# Shaping a minibinder for an LprI domain

Our target was a protein from Paracoccaceae that contains a lysozyme inhibitor LprI N-terminal domain.

Target sequence: MKNFLLSLGLAVLAMGAQAETKLSQAHVNSMACLENMGQNTSWGQCLGLIFEPCVSLEVASDAHLACLQSEREGWTATMRLLQEDVTEAITVKSAEDLAGILSGWINYVSQKCQAEGDPEGKPRLAAKQLGCQITELVGLSGEYAACLEGRSTADYCVLKE

Against it we had a helical minibinder of 63 residues.

Starting binder: MTEVEKEKEKAIKEIKELLKKTKNPNVKEYLKWMLKVVETKDLMPADFKAILERVKKIVKEYS

Predicted starting complex, target first:
């Protein structure tokens, strides 16, 4: 359960929490998906949910691209939150190793997603690049969640006692 | 054939069949993307199953 109650029953905090929730709805949805998948030990279902809010929108329209950008923002927020949690949960040595791994991952995703091509032009290319980035963010977020749940065999996932 | 290979090939086959049947262009693009995901991501058997189940729900909902 979330502890946004940090200051219980205060209208000002409720309004602040509401605004953050609205601005980060994709973040909330991504966290809910990952938490639900932890019991089943599979984050792959969250790959099936990406773009779901955007499926009703005309492909590569301004609305579709904005929707994909919002999804990317939400998954980025989820990834960063989980990265902070993993960094705190693993040994200092492993956290140093993870920083290097993350730097490599960022460069890989940037290059991979920039290489997306589409003969039909820039709006569809932008949608493909966003989809590529979102897909990779889901994967990294899922690996982090697995680590925090004690299910990861990744070399960096050496949990503190 | 390993369990991963079996589930991967099943998901690929079923998504391709849905692509042939689906007329909604938005759903077709979703399916093309999910096909790329199952073809290229290194997933566990349970992941392929979960993705396929979700894909079927989305196709049913938006077709």
């Amino acid at each position: 359960m979330k502890n946004f109650l940090l200051s219980l029953g205060l209208a000002v905090l409720a309004m602040g929490a509401q605004a953050e929730t609205k601005l980060s709805q994709a973040h909330v949805n991504s966290m809910a998906c990952l938490e639900n998948m932890g019991q089943n030990t599979s984050w792959g279902q969250c790959l099936g949910l990406i773009f779901e809010p955007c499926v009703s929108l005309e492909v590569a329209s301004d609305a579709h691209l904005a929707c994909l950008q919002s999804e990317r923002e939400g998954w980025t927020a989820t990834m960063r939150l989980l990265q902070e949690d993993v960094t705190e949960a693993i040994t200092v040595k492993s956290a140093e190793d993870l920083a290097g791994i993350l730097s490599g991952w960022i460069n890989y995703v940037s290059q991979k997603c920039q290489a997306e091509g589409d003969p039909e032009g820039k709006p569809r290319l932008a949608a493909k690049q966003l989809g590529c980035q979102i897909t990779e963010l889901v994967g990294l977020s899922g690996e982090y969640a697995a680590c925090l749940e004690g299910r990861s065999t990744a070399d960096y996932c050496v949990l503190k006692e | 054939m390993t369990e991963v290979e079996k589930e991967k090939e099943k998901a690929i086959k079923e998504i391709k069949e849905l692509l042939k049947k689906t007329k909604n262009p938005n759903v077709k693009e979703y399916l093309k993307w999910m096909l790329k995901v199952v073809e290229t991501k290194d997933l566990m058997p349970a992941d392929f199953k979960a993705i396929l189940e979700r894909v079927k729900k989305i196709v049913k909902e938006y077709s």

The site on the target was mostly helical. It included hydrophobic residues such as L47, F51, L68 and I134, along with the charged K112, R124, K128 and E136. Loops contributed the stretches from G38 to S42 and from C54 to V59, as well as E116 and R151.

The binder met this surface with its second and third helices and the loop between them. Each design was compared with the best one so far, which we will call the template. All structures here were predicted, and every effect on binding is a computed judgment of the modelled interface, not a measurement.

## 1. E29G/W33D/R54A

We begin with E29G/W33D/R54A, which ranked far worse than the starting binder. In that template, binder E29 and R54 formed salt bridges with target R124 and E52, respectively. Binder W33 lay against target F51, G131 and C132 and hydrogen-bonded to T135.

The variant could not be placed reliably on the target. Losing the charge pairs while swapping a large ring for a carboxylate probably removed too much support. We kept the starting template.

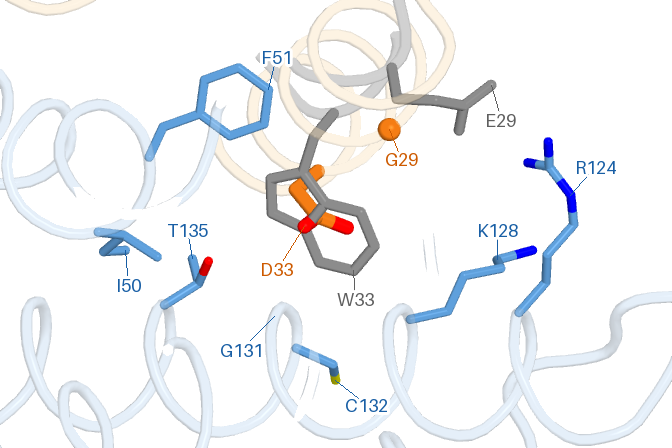
W33D and E29G near target F51, R124, G131 and T135, with old side chains gray, new ones orange and target residues blue. The close-ups each come from a single predicted structure, whose polar contacts are dashed; the text goes by what most predictions agree on, which may be fewer bonds.

## 2. K36S/V37T/Y62F

With K36S/V37T/Y62F, the modelled interaction got weaker. Binder K36 had paired with target E116, binder V37 had touched target L47, and binder Y62 had rested on target V55 and S56.

The variant's position was uncertain, so we can only reason from chemistry. Serine cannot replace a salt bridge, threonine adds polarity to a hydrophobic contact, and phenylalanine lacks tyrosine's hydroxyl. None was carried forward.

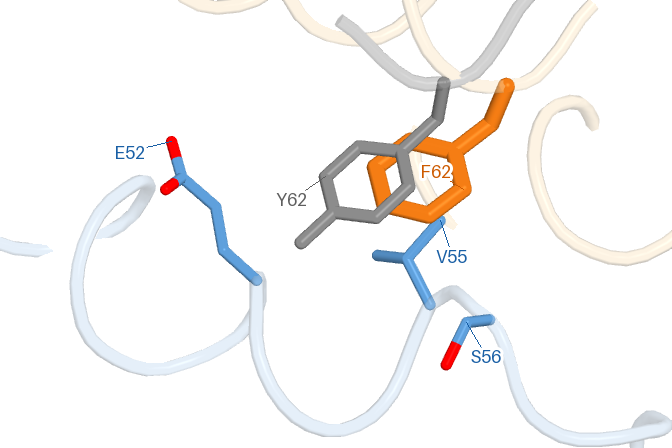
Y62F beside target E52, V55 and S56.

## 3. N26D/E29F/A50S

The modelled interface improved greatly with N26D/E29F/A50S. Binder N26 had hydrogen-bonded to the target backbone from V55 to L57, whereas D26 lay by target E58 and V59 and bonded to the backbone of V59. Binder F29 gave up the salt bridge to target R124 but spread across V59, H64, A127 and K128. Binder S50, like the alanine, touched target Q45.

Elsewhere on the binder, W33 reached target I134, M34 reached target L47, and D47 bonded to the backbone of target Q45. Burying a flat hydrophobic ring is a plausible source of the gain, although the mutations were not separated. This became the template.

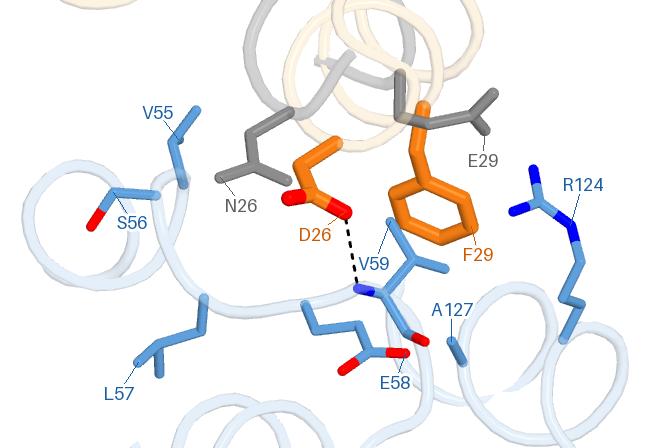
N26D and E29F with the target's V55 to V59 loop, R124 and A127.

## 4. F29T/K41D/L43K

F29T/K41D/L43K was expected to hurt binding badly. In the template, binder K41 and L43 both leaned on target W43. K41 also formed a salt bridge with target E136, while sitting near the like-charged K112.

No dependable placement emerged for the variant. Threonine was probably too small to cover the F29 patch, aspartate could repel target E136, and lysine put a charge in place of a hydrophobic contact. The template stayed.

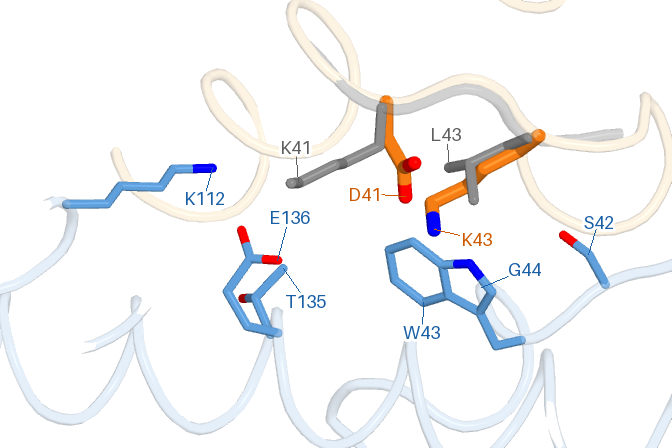
K41D and L43K near target W43, K112 and E136, with the variant overlaid on the template's pose.

## 5. K41H/M44K/A46G

For K41H/M44K/A46G, the modelled interaction grew stronger. Binder H41 still touched target W43 and now hydrogen-bonded to E136, without the like-charge pairing with K112. Binder K44 retained methionine's contacts with target N40 and T41, added S42 and bonded to the backbone of Q39, although it came near the positive R151.

Binder A46 had only grazed this target loop, but G46 made a backbone-to-backbone hydrogen bond with N40. Perhaps removing the methyl group let the chains approach. All three mutations entered the template.

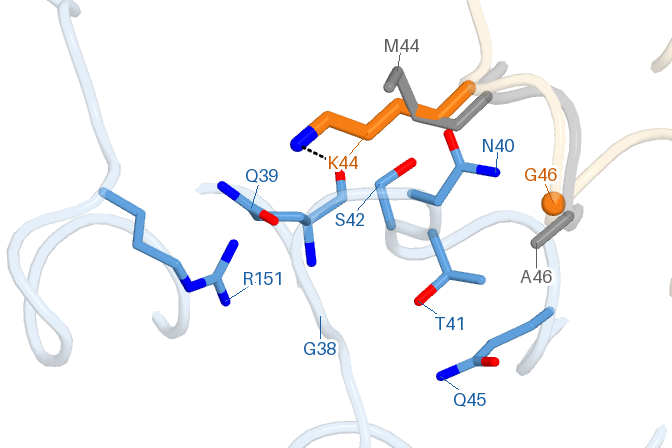
M44K and A46G along the target's G38 to S42 loop, with Q45 and R151.

## 6. L19I/N24S/P45A

L19I/N24S/P45A left the modelled interface essentially unchanged. Binder positions 19 and 24 had no consistent contact with the target, before or after. Binder P45 had rested on target N40, which alanine only brushed, suggesting that this contact mattered little. We stayed with the design 5 template.

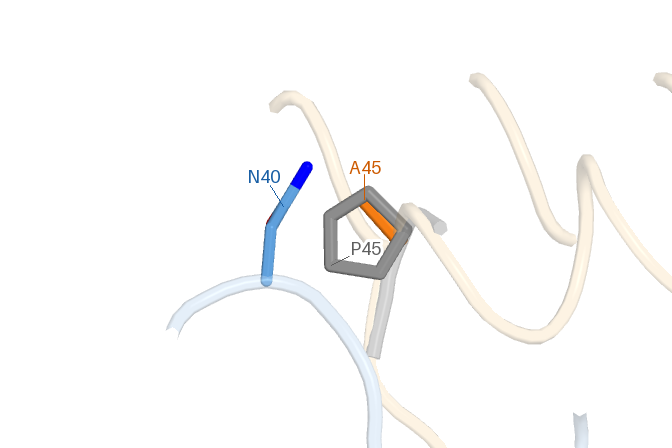
P45A next to target N40.

## 7. F29Y/Y30W/I51L

The modelled interface deteriorated sharply with F29Y/Y30W/I51L. Binder Y29 kept target V59 but lost H64, A127 and K128. Binder W30 touched target F51 and V55 just as tyrosine had, and position 51 shifted from target G44 to L47.

Binder W33 also lost target I134 and its hydrogen bond to the G131 backbone, and binder D47 lost its bond to the backbone of target G44. An extra hydroxyl or a larger ring may have unseated the helix, so even conservative changes can be costly. The template was retained.

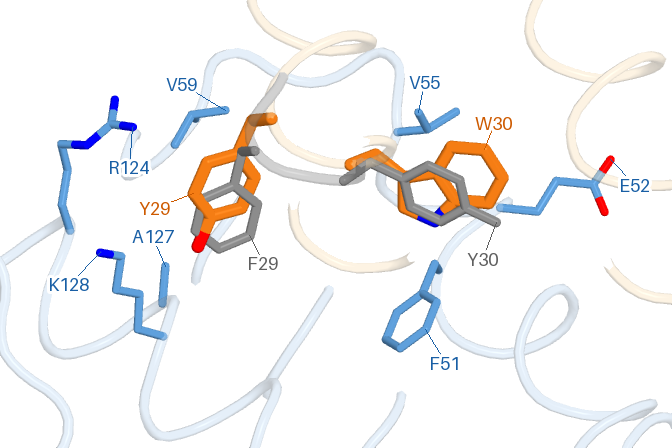
F29Y and Y30W among target F51, V55, V59, A127 and K128.

## 8. F29E/K36N/K44M

F29E/K36N/K44M, which restored two starting residues, ranked much worse. Binder E29 touched only target V59, and binder N36 scarcely reached target E116, ending that salt bridge. Binder M44 gave up target S42 and the hydrogen bond to Q39.

Once again, binder W33 lost target G131 and I134. The repetition suggests that F29 helped hold the neighboring tryptophan in position. We kept the template.

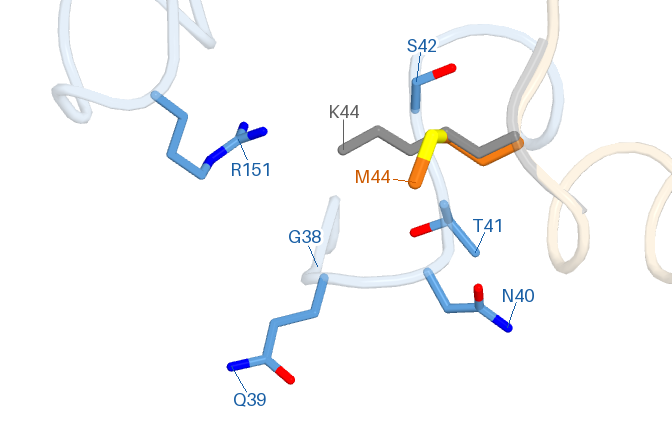
K44M beside target Q39, N40, T41, S42 and R151.

## 9. K32E/P45A/F48Y

K32E/P45A/F48Y was expected to help binding. Binder K32 had sat near the like-charged target R124, and E32 turned that into a salt bridge. Binder A45 made only glancing contact with target N40, and position 48 had no lasting target contact with either ring.

Binder F29 gained target L68, while binder Y30 gained target C54 and a hydrogen bond to H64. In exchange, binder D26 no longer nestled against target V59, and binder D47 lost its bond to the backbone of target G44. The charge reversal is the most natural explanation, though it was never tested alone. This design became the template.

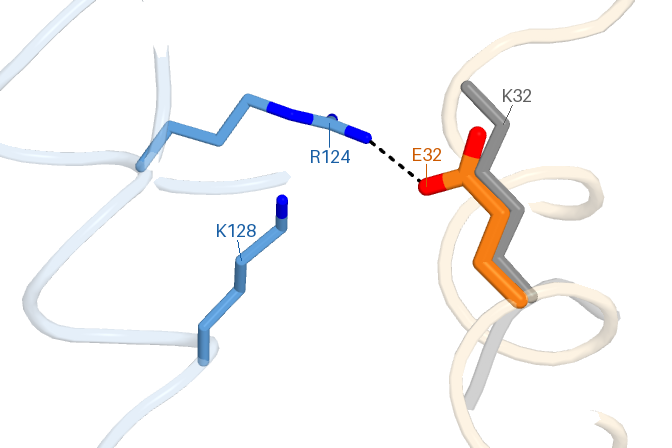
K32E near target R124 and K128.

## 10. Y30A/I58F/Y62W

Y30A/I58F/Y62W weakened the modelled interaction. Binder A30 kept target F51 but lost C54, V55 and the hydrogen bond to H64. The larger replacements also covered less: binder F58 lost target F51, and binder W62 lost target V55.

Binder F29 slipped off target L68, and binder M34 off target L47. Bulk on the third helix apparently could not make up for the missing tyrosine on the second. The template was unchanged.

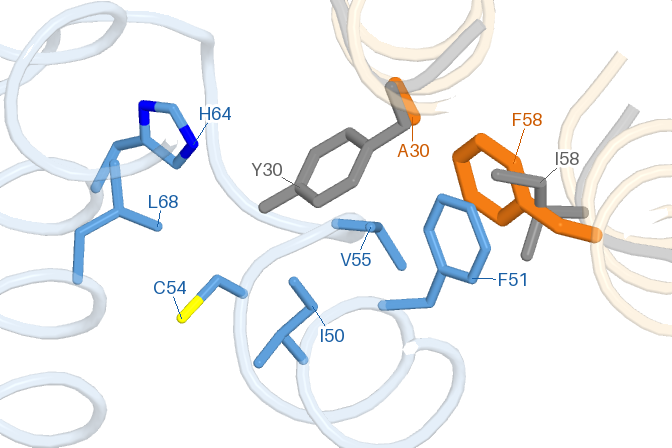
Y30A and I58F around target F51, C54, V55 and H64.

## 11. D26E/D47E/I51Q

Next came D26E/D47E/I51Q, and it ranked far worse. Binder E26 lay along target L57 to V59 but lost the hydrogen bond to the V59 backbone. Binder E47 still bonded to target S42, but no longer to the backbone of Q45. Binder Q51 added bonds to the backbone of target G44, Q45 and G48.

Meanwhile, binder Y30 lost target C54 and H64, and binder F29 traded target L68 for R124. The longer acids may have displaced the binder, and new hydrogen bonds did not rescue it. We kept the template.

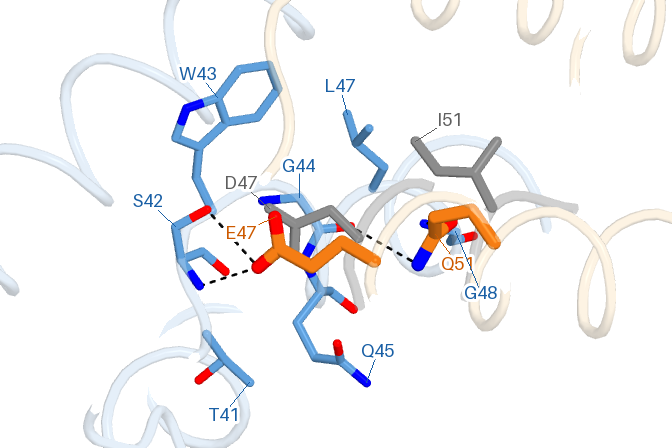
D47E and I51Q near target S42, G44, Q45 and G48.

## 12. V37T/D47M/Y62I

With V37T/D47M/Y62I, the modelled interface deteriorated severely. Binder T37 touched target T135 as valine had, and binder I62 kept target V55 but lost S56. Binder M47 lay against target S42 and W43, with none of aspartate's hydrogen bonds.

That loss seems the likeliest cause, since a serine hydroxyl and exposed backbone groups suit a polar partner. Binder F29 again lost target L68, and binder Y30 lost target C54 and H64. These mutations were dropped.

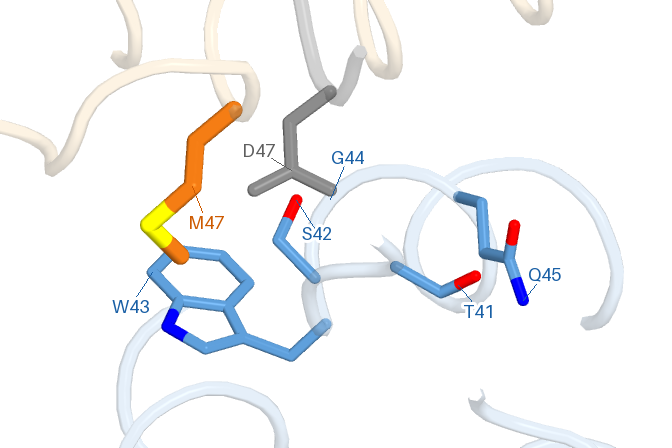
D47M against the target stretch from T41 to Q45.

## 13. Y30F/K44L/R54M

The modelled interaction became weaker with Y30F/K44L/R54M. Binder F30 kept target F51 and V55 but lost C54 and the hydrogen bond to H64. Binder L44 avoided the like charge of target R151 but gave up the bond to Q39. Binder M54 touched only target G48, losing F51 and the salt bridge to E52.

Each mutation removed a polar interaction, and hydrophobic contact alone apparently did not compensate. The template stood.

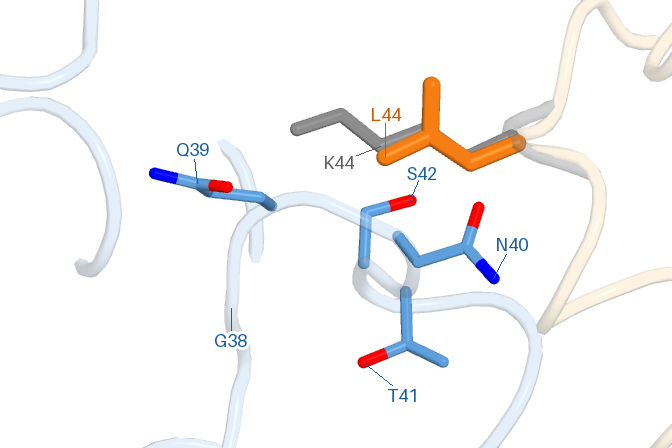
K44L alongside target Q39, N40, T41 and S42.

## 14. F29M/K36R/S50Q

F29M/K36R/S50Q was expected to hurt considerably. Binder R36 preserved the salt bridge to target E116, and binder Q50 added a hydrogen bond to target S42. Binder M29, however, kept only target V59 and K128, losing H64, L68 and A127.

Binder Y30 lost target C54 and H64, and binder W33 its bond to target G131. A flexible chain probably could not fill the patch as a rigid ring did. The template remained.

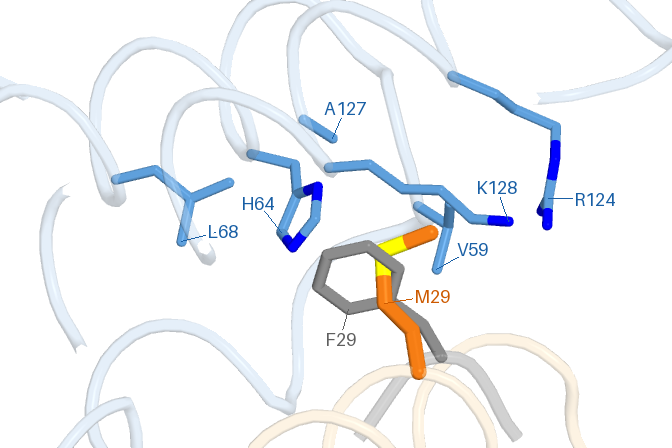
F29M among target V59, H64, L68, A127 and K128.

## 15. W33V/A45H/D47S

A much weaker modelled interaction followed W33V/A45H/D47S. Binder W33 had contacted target I50, L68, G131 and I134, with hydrogen bonds to G131 and T135. Valine touched target F51 and K128 instead. Binder H45 found no regular partner, and binder S47 kept a bond to target S42 but lost the backbone bonds.

Binder F29 and Y30 lost contacts too. Shrinking both the tryptophan and the aspartate likely loosened separate parts of the interface. We kept the template.

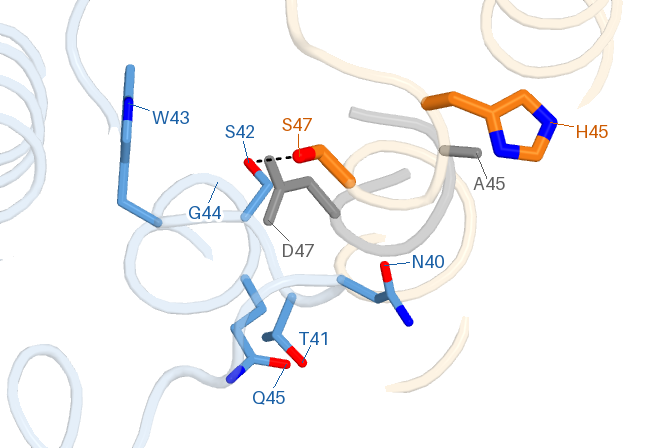
D47S and A45H near target N40, S42, G44 and Q45.

## 16. E14S/F29K/W33A

E14S/F29K/W33A ranked far below the template. Binder E14, on the first helix, had made no sustained target contact, whereas F29 and W33 had covered adjoining patches that shared target L68.

The variant had no trustworthy placement. Removing both rings, and adding a positive charge near target R124 and K128, plausibly explains why. It was not adopted.

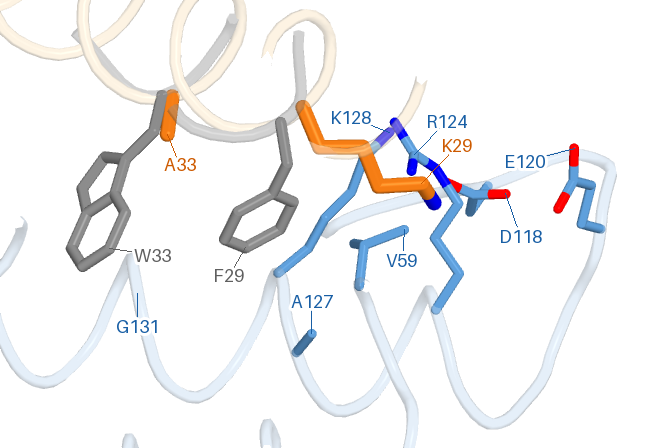
W33A and F29K near target V59, R124, A127, K128 and G131, with the variant overlaid on the template's pose.

## The resulting binder

Design 9 was the best overall. It carried N26D/E29F/K32E/K41H/M44K/P45A/A46G/F48Y/A50S, ranked far better than the start, and had a confidently predicted interface.

Final binder: MTEVEKEKEKAIKEIKELLKKTKNPDVKFYLEWMLKVVETHDLKAGDYKSILERVKKIVKEYS

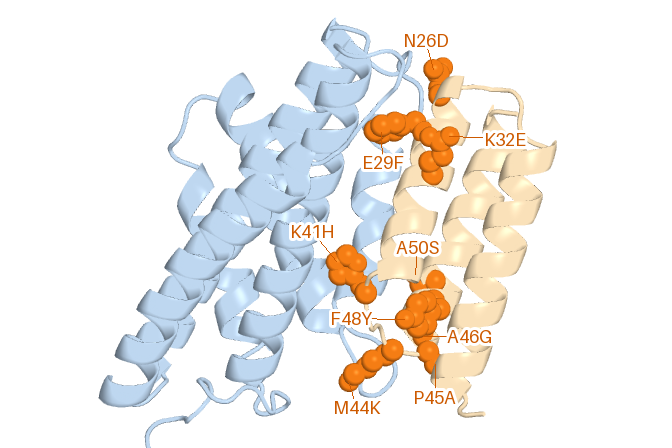
The whole final complex, with the target pale blue, the binder pale orange and side chains that differ from the start as orange spheres.

## What this target wants

Because mutations came in groups, preferences at individual positions remain inferences. The predictions favored an aromatic core on the binder's second helix. F29 covered target V59, H64, L68, A127 and K128, Y30 lay on target F51 and bonded to H64, and W33 reached target I134 and bonded to G131 and T135.

Around that core, they favored complementary charges, with binder E32, K36 and R54 facing target R124, E116 and E52. They also favored polar groups of the right length: binder D26 at the backbone of target V59, H41 at target E136, K44 at target Q39, and D47 at target S42 and Q45. Glycine at binder position 46 suited a close approach to target N40, and binder I58 and Y62 covered target V55.

By these predictions, avoid replacing the core aromatics, even with similar rings, and avoid lengthening the aspartates or trading polar anchors for hydrophobic side chains. Above all, be wary of any new contact that comes at the expense of the modelled fit of binder F29, Y30 and W33.